Mutating a nanobody against a bacterial DUF503 protein

The target, a bacterial DUF503 domain-containing protein, has the sequence: MPAHCGVMTIELRFPEAQTLKDKRQVLHSLLDRLAARFNLSVAETDGNDLHQRAAIALACVANSPEHCREVLDKALALVESEPRAMVLSVEKEVG

The starting nanobody has the sequence: QVQLVESGGGLVQAGGSLRLSCAASGNIFDLNVMGWYRQTPGSQRELVATILRDYKTGAGNTNYVDSVKGRFTISGDNAKNTVYLQMSSLKPEDTAVYYCNLRQYDSSRSKRYDYWGQGTQVTVSS

The two are predicted to dock like this:
Amino acid sequence: MPAHCGVMTIELRFPEAQTLKDKRQVLHSLLDRLAARFNLSVAETDGNDLHQRAAIALACVANSPEHCREVLDKALALVESEPRAMVLSVEKEVG
Amino acid sequence: QVQLVESGGGLVQAGGSLRLSCAASGNIFDLNVMGWYRQTPGSQRELVATILRDYKTGAGNTNYVDSVKGRFTISGDNAKNTVYLQMSSLKPEDTAVYYCNLRQYDSSRSKRYDYWGQGTQVTVSS
Repeated sequence: MPAHCGVMTIELRFPEAQTLKDKRQVLHSLLDRLAARFNLSVAETDGNDLHQRAAIALACVANSPEHCREVLDKALALVESEPRAMVLSVEKEVG
Repeated sequence: QVQLVESGGGLVQAGGSLRLSCAASGNIFDLNVMGWYRQTPGSQRELVATILRDYKTGAGNTNYVDSVKGRFTISGDNAKNTVYLQMSSLKPEDTAVYYCNLRQYDSSRSKRYDYWGQGTQVTVSS
């Protein structure tokens, strides 16, 4: 069975963060929860110096494109349930 | 199509309680996030509470902004596709229009859908 890969990039805003420390606390908690809950590779990819913005990337491998989409959608739902972060954009690619 | 209808808003004195309801109708998927947002004039709409629902696993995780923790409780009745916000120990700062939101995910089409209610006014007098 061929392997399938899914990649998702999410741009985030942290409207109540007043310092980089405030943002990183929320961001790192979110990345940790994603990694603990799902079999995903997760990383911050942009916005390291911005106290209210970040971009994150998530990647998964599965034996069907449908399973990749399901895992990525569950991860997105987790991110969207976080009240201290706001999703600005989502780009998703499954191959 | 999904429609969201909020109810339960009104005028209450500080320290009082209100229960908001949001009834969802239409094609509701197994994986969704329902939430309550609030907005005052001149400000952006802010998230208050969410409930992540995954009918396949039975998950119902809730999250709150810090300013309402311990005072507000979000809950759901899956049989009625209804979400509630129980608000206690209300403060004048809680005065806002409260909006229900539903975000749901169709993995087969790689689509995310976002729906809003019309809003219900909550006014907390001192």

The site is mostly helical, centred on target residues R69 to S81, with P83 in the following loop and K92 on a strand. Numbering is sequential along each chain and follows no antibody scheme. All structures and binding outcomes here are computed, not measured. Each variant mutates the baseline, the best binder so far, which is initially the starting nanobody.

In CDR2, binder T50 rests against target S81 and hydrogen-bonds to its backbone. Would adopting T50->R improve the predicted binding? No, it is a setback. The variant cannot be placed reliably on the target. Arginine is probably too long for a spot where threonine's short polar side chain already reaches.

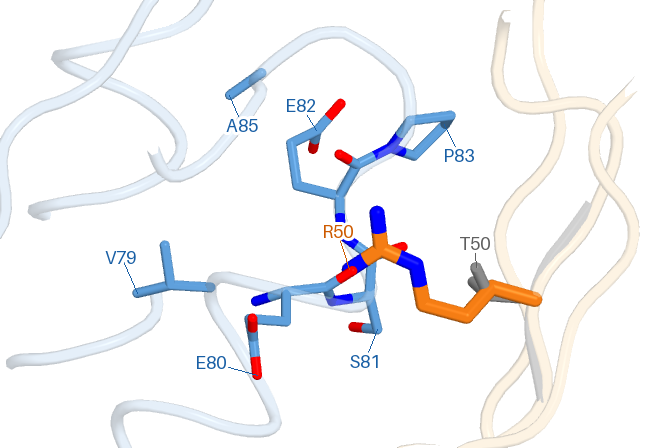
T50->R on the baseline pose near target S81 and P83, with the old side chain gray, the new one orange and target residues blue. Only one of the repeated predictions is pictured each time, with dashes for its possible hydrogen bonds; the text follows the consensus of the predictions, so the two can differ.

In CDR3, binder Y105 lies across target D73, L76 and A77 and hydrogen-bonds to E80, while binder R103 grazes target E80 and binder S108 grazes target R69. Is a variant with R103->Q, Y105->M and S108->N expected to bind more or less avidly? Less avidly. No dependable binding mode emerges. Losing tyrosine's ring and hydroxyl is a plausible cause, but the three mutations cannot be separated.

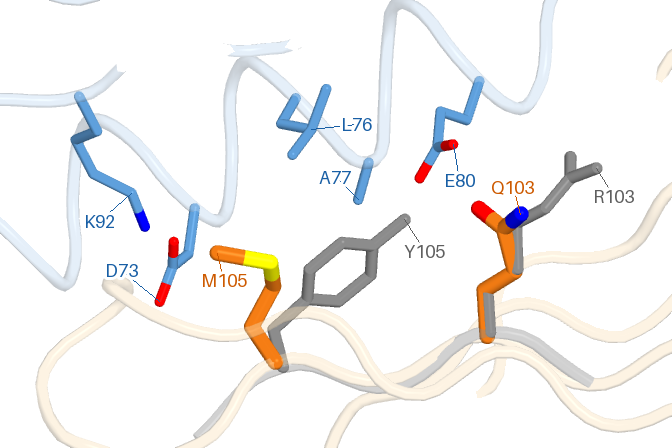
Y105->M and R103->Q on the baseline pose near target D73, L76, A77 and E80.

Binder R103 makes only glancing contact with target E80. Does R103->K help or hurt in the model? It helps greatly, and this variant becomes the baseline. K103 settles against target E80, although binder K56 loses its salt bridge to target E70. Lysine keeps the positive charge with a slimmer tip, which may fit better beside the glutamate.

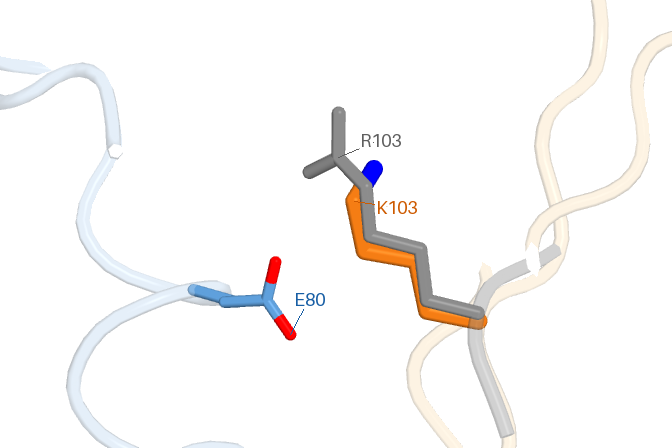
R103->K beside target E80.

Binder K56 in CDR2 now only brushes target E70. In CDR3, R109 has no lasting contact and S110 skims target R69 and K92. What do K56->D, R109->K and S110->N do to the computed strength of the complex? They weaken it greatly. D56 sits near the like-charged target E70, K109 stays unengaged, and N110 hydrogen-bonds to the backbone of target V90. The nanobody shifts, gaining contacts with target V87 and K92, but binder K103 and Y105 lose their hold on target E80, and Y105 leaves target A77. That looks like a poor trade.

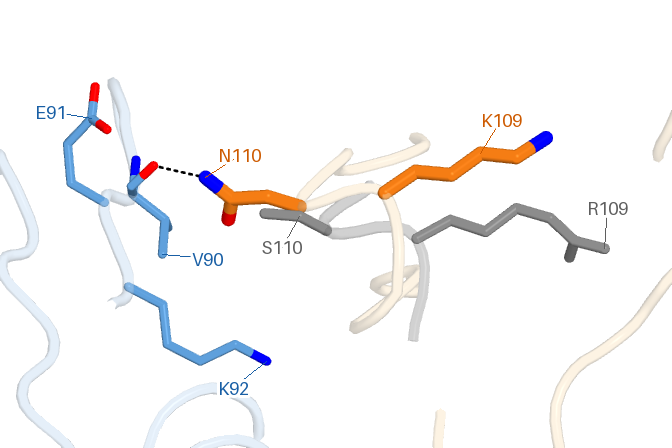
S110->N and R109->K near target V90, E91 and K92, with the old binder laid onto the new pose.

Take just R109->K and S110->N, replacing the uninvolved arginine and the serine that skims target R69 and K92. Does predicted binding go up, go down or stay flat? Down, by a lot. K109 still has no steady partner, and N110 brushes target V90, E91 and K92. Binder Y105 and S107 gain contact with target K92, but Y105 gives up target A77 and its bond to E80, and S107 loses a backbone hydrogen bond to target R69. CDR3 seems to be drawn away from the helix even without K56->D.

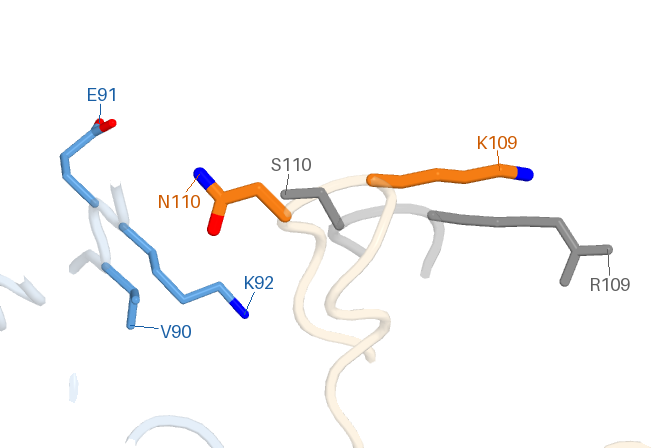
The pair S110->N and R109->K near target V90, E91 and K92, with the old binder overlaid on the new pose.

Another pairing, K56->D and S110->N, replaces the light contacts with target E70, R69 and K92. Would this variant improve on the baseline's modelled binding? No, it falls behind. D56 grazes target K74, and N110 grazes target V90 to K92. The pose shifts, again costing binder K103 and Y105 their contacts with target E80. S110->N is common to these three variants and so is a suspect in this background, though it is not tested alone.

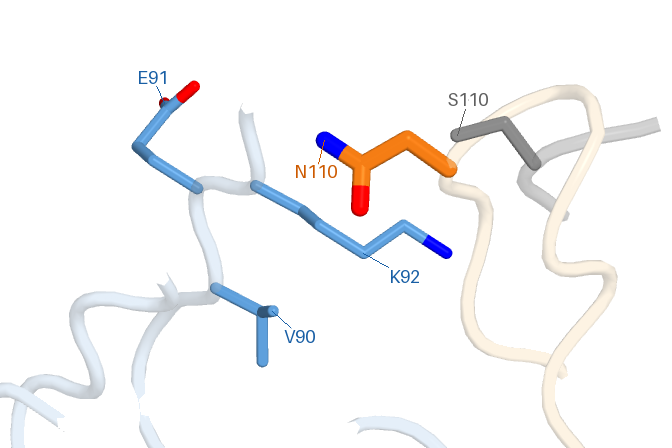
S110->N near target V90, E91 and K92, with the old binder laid onto the new pose.

Binder Y55 in CDR2 has no steady contact with the target. Should Y55->R bind more or less avidly, according to the prediction? Less avidly. R55 finds no partner either, and binder Y105 merely adds contact with target E80. The contacts do not explain the loss.

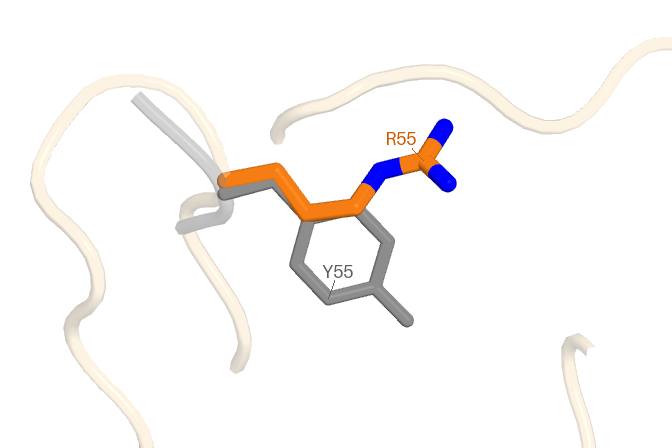
Y55->R, with no target residue close enough to draw.

Binder R112 in CDR3 forms a salt bridge with target E80. Is R112->I predicted to help or hurt? It hurts badly. The model finds no convincing placement for the nanobody. Isoleucine is short and uncharged, so the likely cause is the loss of a positive partner for target E80.

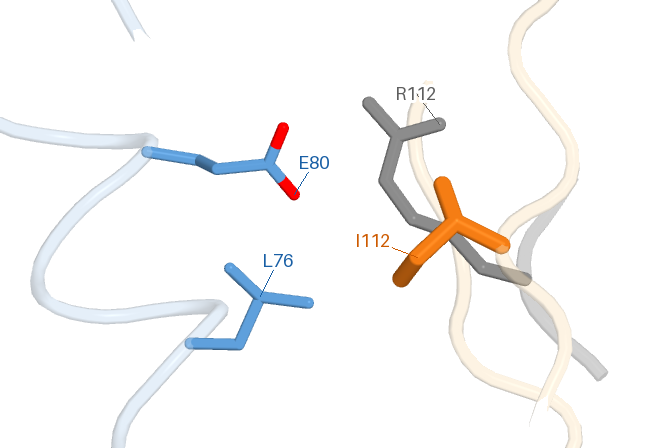
R112->I on the baseline pose near target L76 and E80.

Binder L52 in CDR2 leans on target A77, Y105 spans the target helix from D73 to E80, and binder D106 brushes target D73. How do L52->G, Y105->W and D106->G change the modelled strength of the complex? They weaken it sharply. The nanobody adopts a different pose, with G52 skimming target L40 and S41, W105 against target V7 and A59, and G106 unengaged. Removing one side chain over target A77 while enlarging another may spoil the original fit, though no single mutation can be blamed.

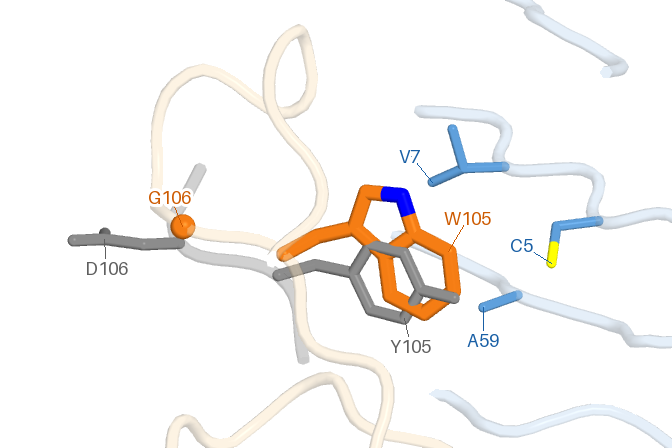
Y105->W and D106->G near target C5, V7 and A59, with the old binder laid onto the new pose.

Binder L52 and Y105 both cover target A77, with Y105 also bonded to target E80, while binder S110 lightly touches target R69 and K92. With L52->H, Y105->F and S110->W, is computed binding up, down or flat? Far down. The complex has no trustworthy pose. Histidine makes a greasy contact more polar, phenylalanine lacks the hydroxyl and tryptophan adds bulk, and any of these could contribute.

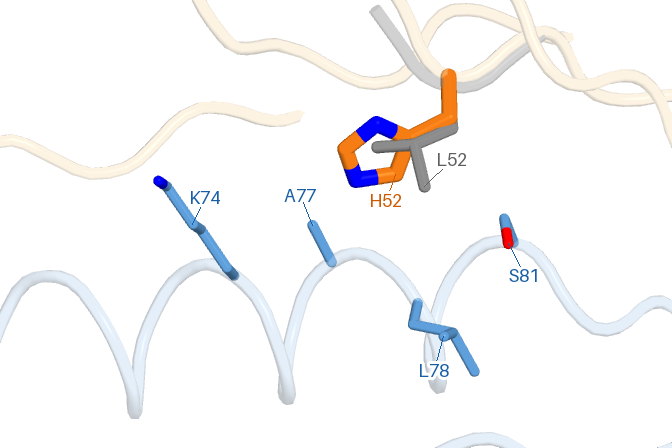
L52->H on the baseline pose near target K74, A77, L78 and S81.

Binder S107 nestles against target R69 and E70, with a backbone hydrogen bond to R69 and another hydrogen bond to D73. Would S107->K, together with L52->I and Y105->F over target A77, improve the predicted binding? No, it is a large setback. The binding mode is left uncertain. Lysine may crowd a spot that suits serine, but the altered branching at 52 and the missing hydroxyl at 105 are also candidates.

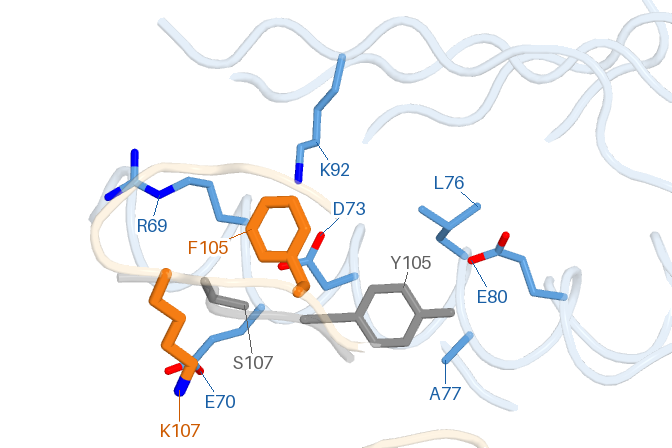
Y105->F and S107->K on the baseline pose near target R69, E70, D73, A77 and E80.

In CDR1, binder V33 sits against target A77 and S81. Is V33->T expected to bind more or less avidly? Much less avidly. T33 keeps only a faint contact with target A77. Threonine has almost the same shape as valine, with a hydroxyl in place of a methyl, so this spot seems to need a nonpolar surface.

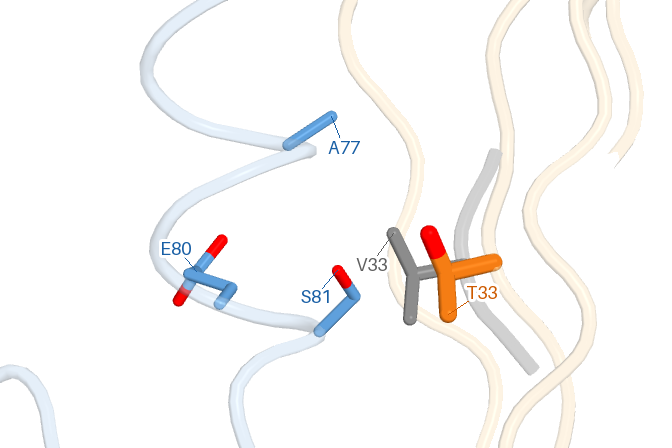
V33->T beside target A77, E80 and S81.

Binder K103 rests against target E80. Does K103->T help or hurt the predicted binding? It hurts a great deal. The variant has no well-defined pose. Threonine lacks both reach and charge; given that lysine also outperforms arginine, the position seems to favor a long, slender, positive side chain.

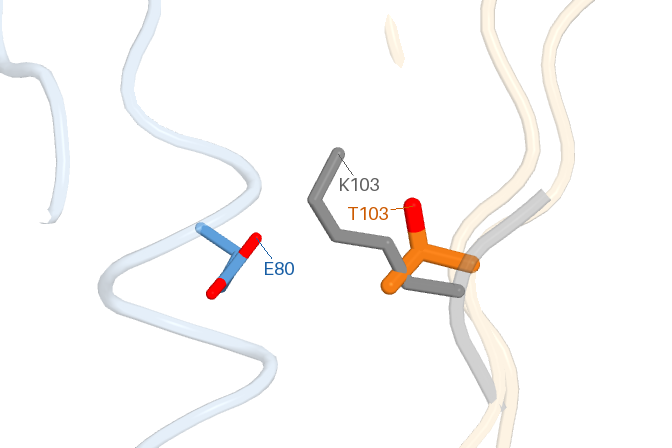
K103->T beside target E80.

Binder M34 in CDR1 makes no lasting target contact, and binder K56 only brushes target E70. What do M34->V and K56->D do to the computed strength of the complex? They strengthen it, and both enter the baseline. V34 stays out of contact, while D56 forms a salt bridge with target K74. Binder D54 also draws against target K74, and framework V65 meets target P83. The new charge pair is an appealing explanation, but D56 does not form it in the earlier variants with S110->N, and V34 may contribute indirectly.

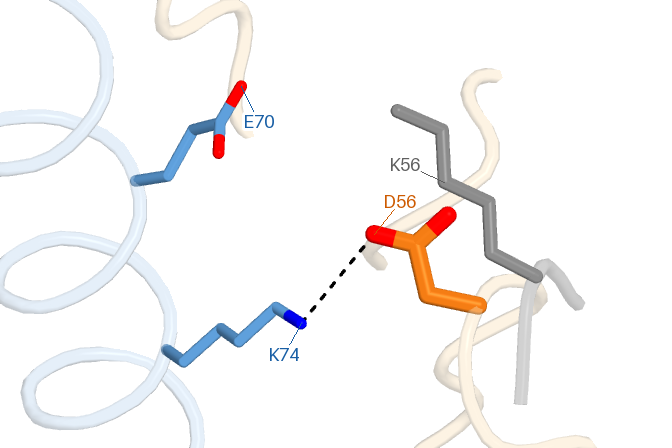
K56->D near target E70 and K74.

Binder Y105 still covers target D73, L76 and A77 and hydrogen-bonds to E80. With Y105->L alone, does predicted binding rise, fall or stay flat? It falls steeply. No credible pose is found. Hydrophobicity alone appears insufficient: tyrosine probably matters both for its flat ring against the helix and for a hydroxyl that can reach target E80.

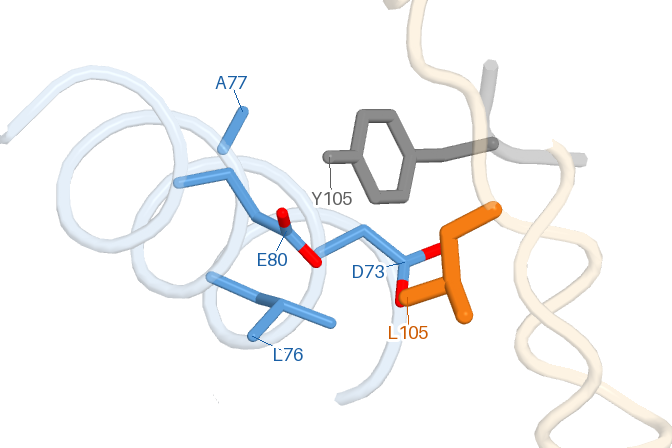
Y105->L near target D73, L76, A77 and E80.

Binder D30 in CDR1 and Y55 have no steady target contacts, and S110 skims target R69 and K92. Would D30->S, Y55->R and S110->N improve the modelled binding? Yes, and all three are carried forward. S30 and R55 remain unengaged, while N110 now lies against target R69 and hydrogen-bonds to K92. Binder D54 loses some contact with target K74 but keeps its salt bridge. Asparagine's extra reach may help, yet Y55->R and S110->N both appear in earlier, poorer variants, so their effects probably depend on the surrounding sequence. None of the three can be credited alone.

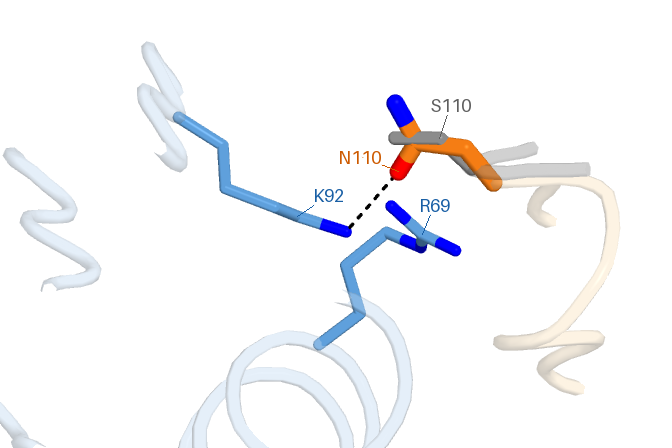
S110->N beside target R69 and K92.

This last variant is the best overall and is predicted to bind far better than the start, with a confidently modelled interface. It carries D30->S, M34->V, Y55->R, K56->D, R103->K and S110->N.

Its sequence is: QVQLVESGGGLVQAGGSLRLSCAASGNIFSLNVVGWYRQTPGSQRELVATILRDRDTGAGNTNYVDSVKGRFTISGDNAKNTVYLQMSSLKPEDTAVYYCNLKQYDSSRNKRYDYWGQGTQVTVSS

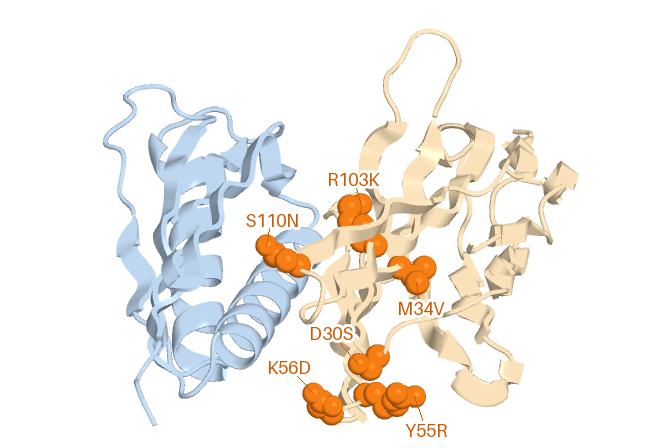
The final complex, with the target pale blue, the binder pale orange and side chains that differ from the start as orange spheres.

The predictions favor a binder that covers target A77 with nonpolar side chains, here L31, V33 and L52, and lays a tyrosine at 105 along the helix. Target E80 is best served by that tyrosine together with lysine at binder 103 and arginine at 112. Small polar residues suit binder 50 and 107, where they hydrogen-bond to target S81 and to target R69 and D73. Aspartates at binder 54 and 56 pair with target K74, and framework L47, N63 and V65 meet target P83. Asparagine at binder 110 can reach target K92, but is favored only in a design that keeps its hold on the helix.

The predictions argue against bulk at binder 50, polarity at 33, short uncharged residues at 103 or 112, replacing Y105, and gaining contacts near target V90 at the expense of A77 and E80.